# Shaping a minibinder against a CheW domain protein

The target is a CheW domain protein from Stanieria, possibly one domain of a larger protein. Its site combines a largely hydrophobic strand surface with flanking loops, helical segments and the C-terminal tail.

Target sequence: MIQNYFSVSLSTPWKVALPLTDVETVIKLEPTEIAIIPGIAQFWYGVTNYRGNLLWVLDTEEFFKINSFQVNSLEKLTAVVLTTKIEGITKKVAFTAKGLEGVISIKLDSLSILSTQTKSQFSNSFVSQFQENDILFYLLDVQQLFKELSQKSELLPV

Starting minibinder, 63 residues: MNEEFMKEIYEFIKEYAKVVAEGDKEKIKIYRRNLYKYFFEYPDLSIKELRKEVKKELEELKQ

A model of the two together, with the target as the first chain:
Amino acid sequence: MIQNYFSVSLSTPWKVALPLTDVETVIKLEPTEIAIIPGIAQFWYGVTNYRGNLLWVLDTEEFFKINSFQVNSLEKLTAVVLTTKIEGITKKVAFTAKGLEGVISIKLDSLSILSTQTKSQFSNSFVSQFQENDILFYLLDVQQLFKELSQKSELLPV
Amino acid sequence: MNEEFMKEIYEFIKEYAKVVAEGDKEKIKIYRRNLYKYFFEYPDLSIKELRKEVKKELEELKQ
Repeated sequence: MIQNYFSVSLSTPWKVALPLTDVETVIKLEPTEIAIIPGIAQFWYGVTNYRGNLLWVLDTEEFFKINSFQVNSLEKLTAVVLTTKIEGITKKVAFTAKGLEGVISIKLDSLSILSTQTKSQFSNSFVSQFQENDILFYLLDVQQLFKELSQKSELLPV
Repeated sequence: MNEEFMKEIYEFIKEYAKVVAEGDKEKIKIYRRNLYKYFFEYPDLSIKELRKEVKKELEELKQ
């Protein structure tokens, strides 16, 4: 069985495969379009206007604790708008990425389980990994991502 | 529409920032709970609906 994913890149060498069914669109955001909210979880850049409603903008690399020693000179952010239903409620988030890699097709029987090291480094939001031509992709579980975002955001110290 | 939306959100953030600077933990919890609940869980909510709910909870806190 083959399924389509939208692949994005984070800081090298990390690539994330997003289930295409959970991808609503891609947006580009100027820093002035993100309203910074004081005293919230460090992994939120802030909120932006998305079709008349507020959309949370995730600092993806901060959330996954990816060590970024890169000088950030970007004038704007690239994000994939992820959406899913949890308990009948539609949820959306702007999932920031360093680059867009496009649609990839993955044979589900070629997936590997995550290593213990990978699970301990990343959140529980990844379900499997896939390697092709020496390129490693981590498959995101969008429902689990939203559950962890909600839990970690509500537990912030006052 | 976008200009009015951004004005409304910045006014709300300014109000919240004052509460944070004052260190009123009960008010901070009200703002944070509603920010996460309405922005994160209900993508069709307007900023005006969020502000209305926060105002309601702040009035209930006064008793």

The binder's first helix lies along target Glu33 to Pro38 and reaches the strand bearing Asn49. Its second helix covers target Trp44 and Trp56 and meets the tail at Val158. All structures and binding outcomes here are predictions, with no affinity measurements behind them.

## Mutant 1

Serine in place of binder Tyr38 is predicted to be highly beneficial, and is carried forward. On the second helix, the tyrosine has no stable partner, whereas serine hydrogen-bonds to target Trp56. Binder Leu45 also gains a backbone hydrogen bond with target Leu54, suggesting that the smaller side chain lets the neighboring segment settle against the strand.

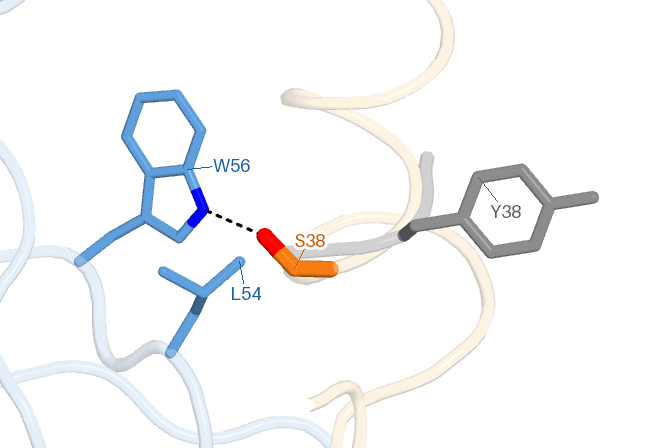
Serine (orange) in place of binder Tyr38 (gray), with target Leu54 and Trp56 (blue). Dashes in these pictures mark polar contacts in a single prediction; only those that persist from model to model count as bonds in the text.

## Mutant 2

With methionine in place of Lys29 and proline in place of Glu41, the binder scores below the best design so far. Position 29 loses target Val158, while position 41 still only grazes target Ile89. Binder Phe40 loses its backbone hydrogen bond to target Lys91, perhaps because proline distorts the end of the second helix.

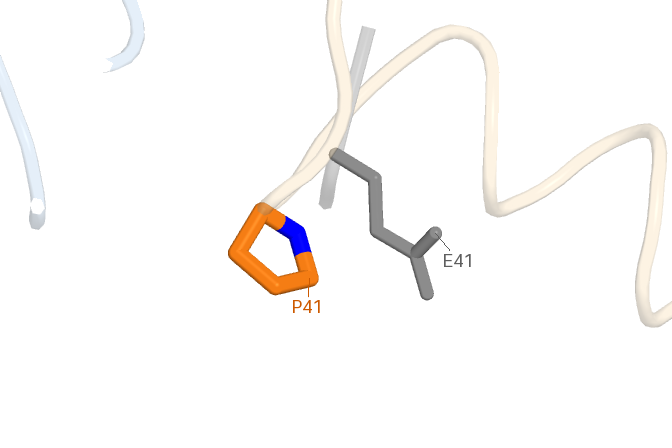
Proline in place of binder Glu41, with the old binder overlaid on the new pose.

## Mutant 3

Tryptophan in place of Leu35 and methionine in place of Ser38 make a much poorer predicted binder. Both second-helix residues add packing, against target Trp56 and Leu54 respectively. However, the serine's hydrogen bond and the backbone bond to target Leu54 disappear, so bulk seems a poor exchange for that close fit.

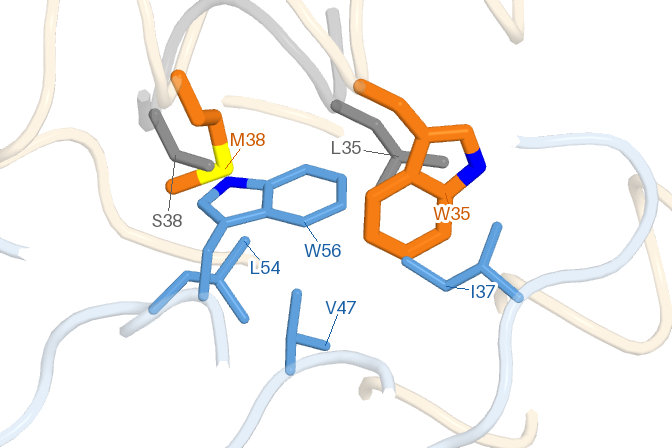
Tryptophan and methionine in place of binder Leu35 and Ser38, with target Ile37, Leu54 and Trp56.

## Mutant 4

Methionine in place of binder Lys29, now with leucine in place of Pro43, is predicted to be harmful. This time methionine keeps the contact with target Val158, but leucine, in the loop after the second helix, loses target Thr90. Proline's rigidity may help position that loop.

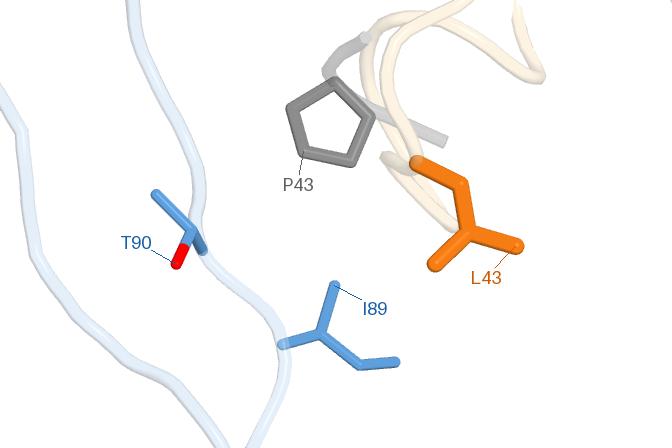
Leucine in place of binder Pro43, with target Ile89 and Thr90.

## Mutant 5

Near the binder's N-terminus, leucine in place of Met1 and valine in place of Phe5 are together predicted to be neutral, and are not kept. Position 1 hardly participates. Valine retains target Asn49 and trades Thr48 and Leu54 for Gly52. New packing by binder Met6 and Ile9 may offset the missing ring.

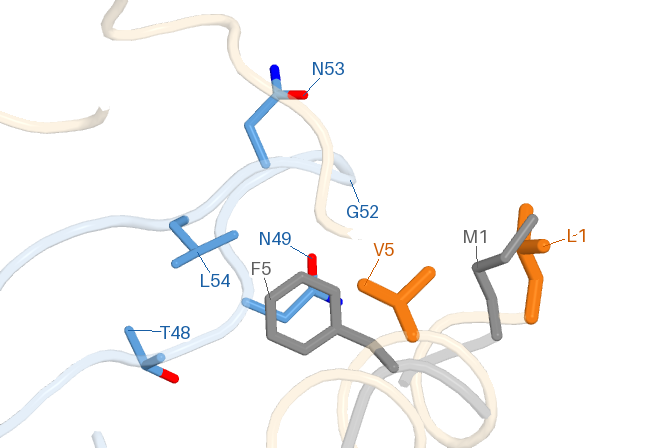
Leucine and valine in place of binder Met1 and Phe5, with target Thr48, Asn49, Gly52 and Leu54.

## Mutant 6

Valine in place of binder Ile13, with tyrosine in place of Pro43, is predicted to be strongly deleterious. Valine, on the first helix, adds target Ile37. Tyrosine leaves target Thr90 for Asn53, Lys92 and a hydrogen bond to the Tyr50 backbone. Meanwhile binder Asn2 loses its hydrogen bonds, hinting that these gains displace the first helix.

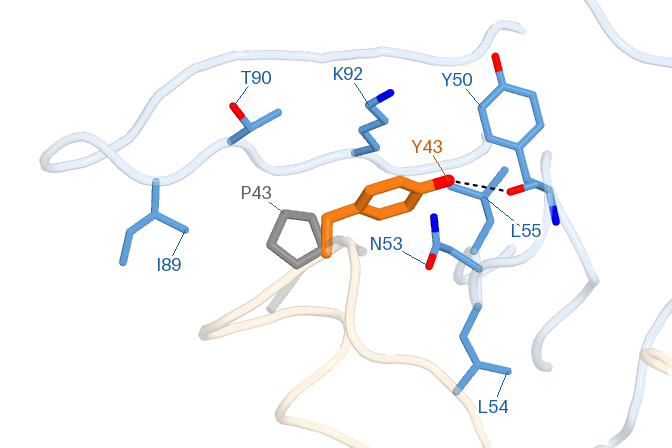
Tyrosine in place of binder Pro43, with target Tyr50, Asn53, Thr90 and Lys92.

## Mutant 7

A binder with asparagine in place of Met6 and tryptophan in place of Ser38 scores far below the best design so far. Neither newcomer holds a steady contact, so first-helix packing against target Glu33 and Ala35 goes, along with the hydrogen bond to Trp56. Either loss could matter.

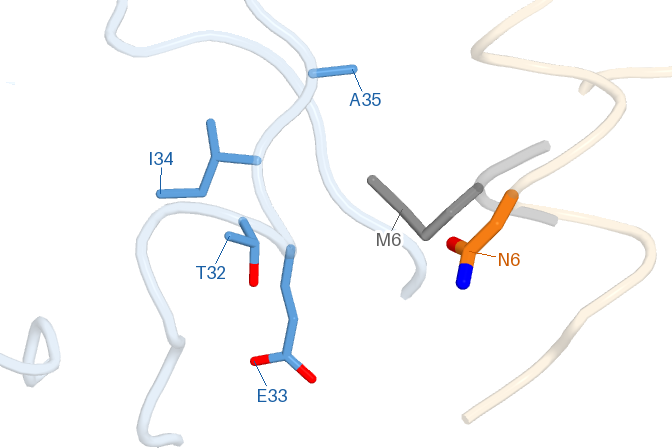
Asparagine in place of binder Met6, with target Thr32 to Ala35.

## Mutant 8

Tryptophan in place of binder Ile28 and glutamine in place of Leu50 are predicted to be very harmful together. On the second helix, tryptophan keeps target Val158 and adds Gly39. On the third, glutamine only brushes target Leu54, which leucine had packed against. A polar side chain probably suits that hydrophobic neighbor poorly, though the tryptophan may also contribute.

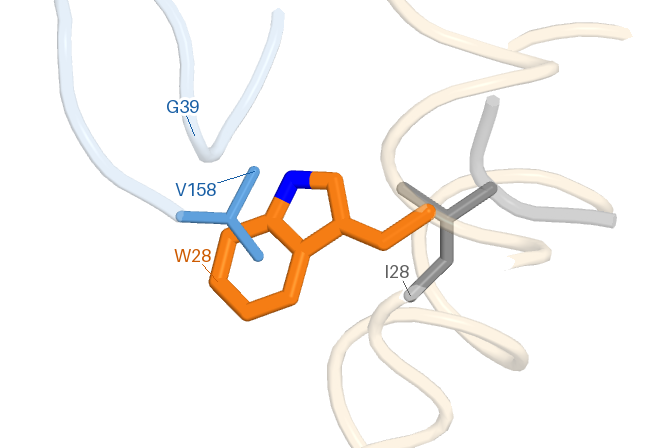
Tryptophan in place of binder Ile28, with target Gly39 and Val158.

## Mutant 9

Alanine in place of Arg32 and glutamate in place of Phe39 give a far poorer predicted binder, with no reliable bound structure. Both sit on the second helix. Arginine had hydrogen-bonded to the backbone of target Gly39 and Pro157. Phenylalanine had nestled among target Trp44, Trp56, Val93, Phe146 and Leu149, where burying a charge is probably costly.

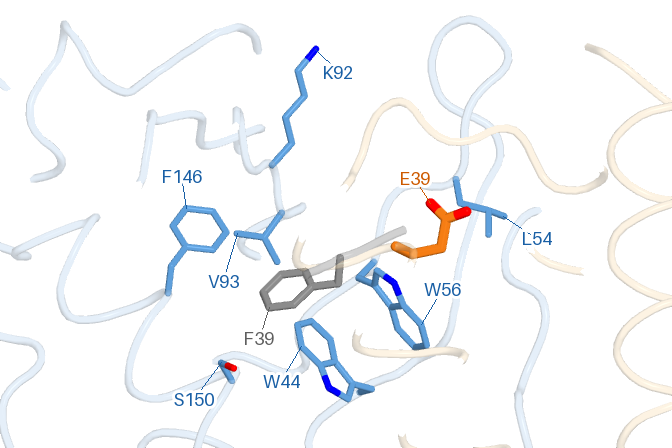
Glutamate in place of binder Phe39, with target Trp44, Trp56, Val93 and Phe146.

## Mutant 10

Histidine in place of binder Phe5, with tyrosine in place of Phe39, scores far below the best design so far. Histidine touches target Asn49 and Gly52, as valine did. Tyrosine keeps most of the hydrophobic pocket but loses target Val93. Added polarity at either position may explain more than these modest contact changes do.

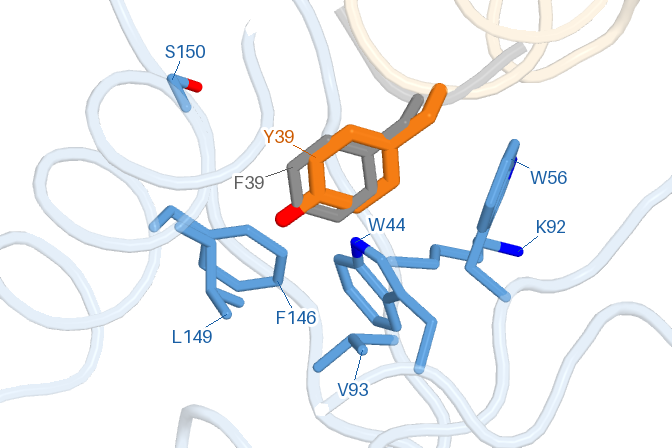
Tyrosine in place of binder Phe39, with target Trp44, Trp56, Val93 and Leu149.

## Mutant 11

The pairing of serine in place of binder Asn2 and histidine in place of Asp44 is predicted to be deleterious. At the start of the first helix, serine seems too short to retain asparagine's hydrogen bonds to target Glu33 and Asn49. Loop position 44 still skims target Asn53, but neighboring binder Leu45 loses its backbone bond.

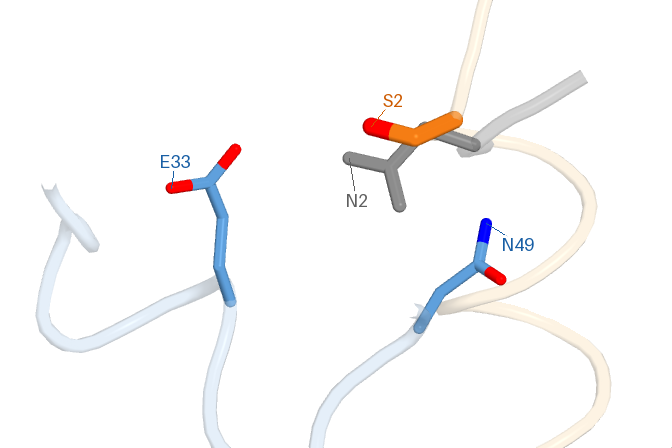
Serine in place of binder Asn2, with target Glu33 and Asn49.

## Mutant 12

Isoleucine in place of Phe5 and threonine in place of Ser46 yield a better predicted binder, and both are kept. Isoleucine retains only target Asn49, while binder Met6 gains target Ile34 and Thr48. The loop threonine, like serine, stays peripheral. The neutral valine mutant repacks similarly, so the contacts do not readily explain the gain.

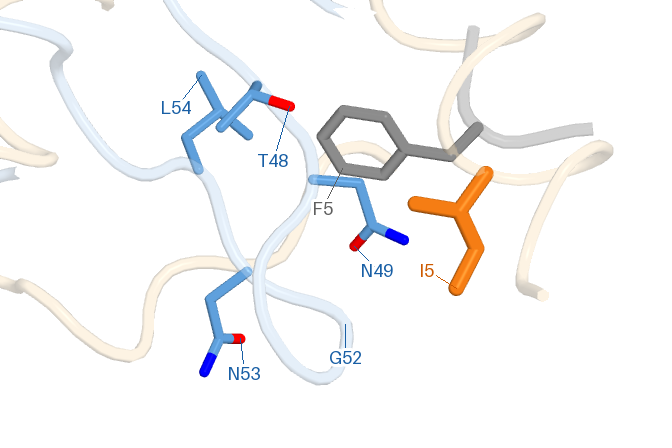
Isoleucine in place of binder Phe5, with target Thr48, Asn49 and Leu54.

## Mutant 13

Alanine in place of binder Arg32, this time with aspartate in place of Glu41, is predicted to be severely harmful. Alanine touches target Leu155 but cannot supply the hydrogen bond to the Gly39 backbone. Position 41 stays acidic and marginal, making the lost arginine the likelier cause.

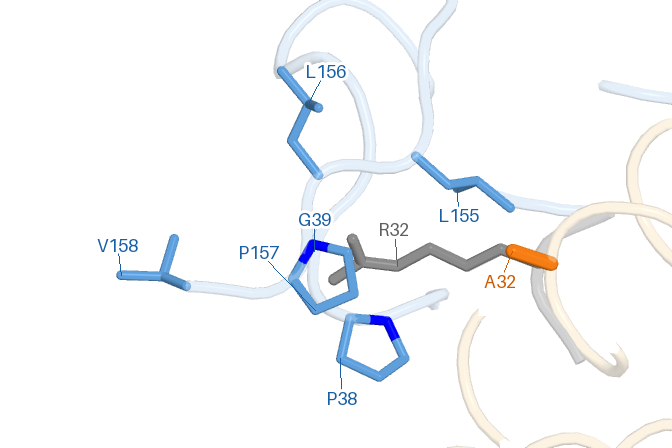
Alanine in place of binder Arg32, with target Gly39, Leu155 and Pro157.

## Mutant 14

With leucine in place of Met6 and phenylalanine in place of Tyr16, the binder scores far below the best design so far. Flexible methionine had spanned target Glu33, Ile34, Ala35, Thr48 and Asn49; leucine reaches only Glu33. Further along the first helix, phenylalanine preserves packing against target Ile37 and Pro38 but lacks the hydroxyl that bonds to the Pro38 backbone.

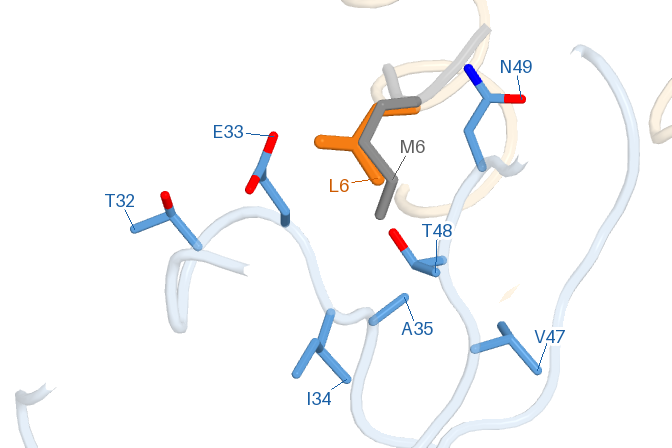
Leucine in place of binder Met6, with target Glu33, Ala35, Thr48 and Asn49.

## Mutant 15

Arginine in place of binder Tyr10 and leucine in place of Phe39 are jointly predicted to be helpful, and are carried forward. On the first helix, arginine exchanges packing against target Ala35 for a hydrogen bond to the Thr32 backbone. Leucine reaches less of the pocket but keeps a nonpolar surface against target Trp44 and Trp56. Neither substitution can be credited alone.

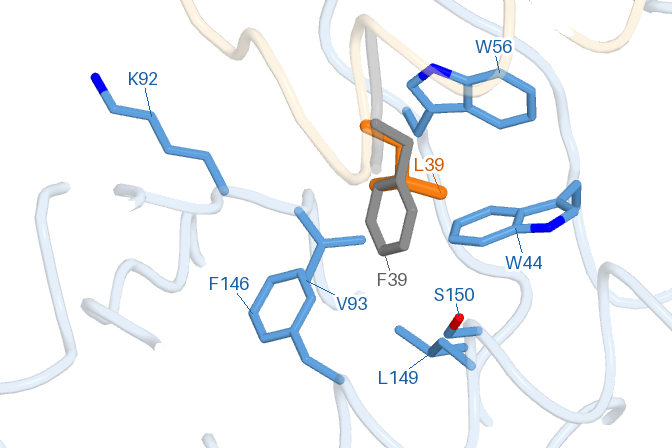
Leucine in place of binder Phe39, with target Trp44, Trp56 and Phe146.

## Mutant 16

Histidine in place of Ala17 makes a poorer predicted binder. Where alanine scarcely reaches target Pro38, histidine packs against it and hydrogen-bonds to the Ile36 backbone. Yet at the other end of the first helix, binder Asn2 loses its bond to target Asn49, possibly because the added bulk shifts the helix.

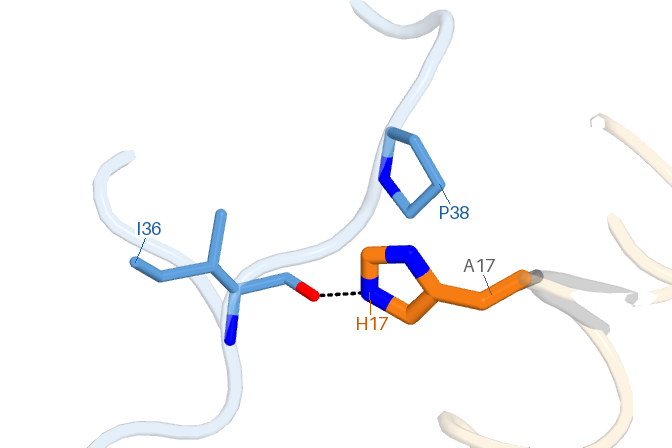
Histidine in place of binder Ala17, with target Ile36 and Pro38.

## Mutant 17

Histidine in place of binder Tyr16 is predicted to be deleterious. The smaller ring still touches target Pro38 but loses Ile37 and the backbone hydrogen bond. Phenylalanine also lacks that bond, which suggests that the reach of tyrosine's hydroxyl matters.

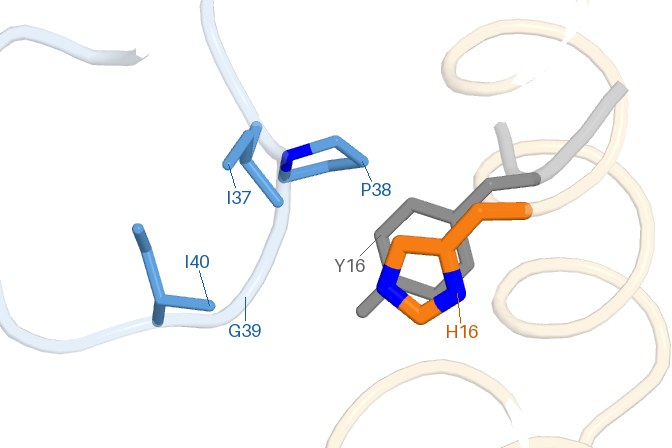
Histidine in place of binder Tyr16, with target Ile37 and Pro38.

## What the predictions favor

The best design overall is mutant 15, a far better predicted binder than the start. It carries the new residues Ile5, Arg10, Ser38, Leu39 and Thr46.

Final sequence: MNEEIMKEIREFIKEYAKVVAEGDKEKIKIYRRNLYKSLFEYPDLTIKELRKEVKKELEELKQ

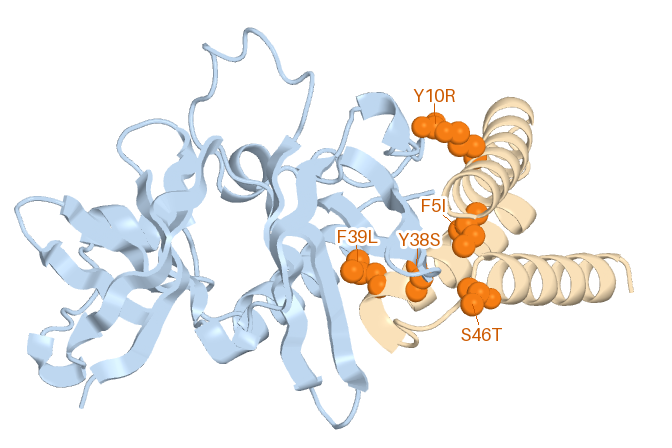
The final complex, with the target pale blue, the binder pale orange and the substituted side chains as orange spheres.

At the center, the predictions favor hydrophobic binder residues at 35 and 39 against target Ile37, Trp44 and Trp56. Beside them, position 38 suits a small hydrogen-bonding side chain: serine there is the only improvement isolated by a single substitution. Around this core, they favor binder Tyr16 and Arg32 bonding to the target's backbone, Asn2 bonding to target Asn49, a flexible methionine at 6 and proline at 43. Position 5 needs no aromatic ring.

They disfavor bulk at binder positions 17 and 38, polarity or charge at 39, and shortening the hydrogen-bonding side chains at 2, 16 and 32, although much of this is inferred from paired substitutions. On this surface, preserving well-placed hydrogen bonds around a nonpolar core appears to count for more than adding contacts.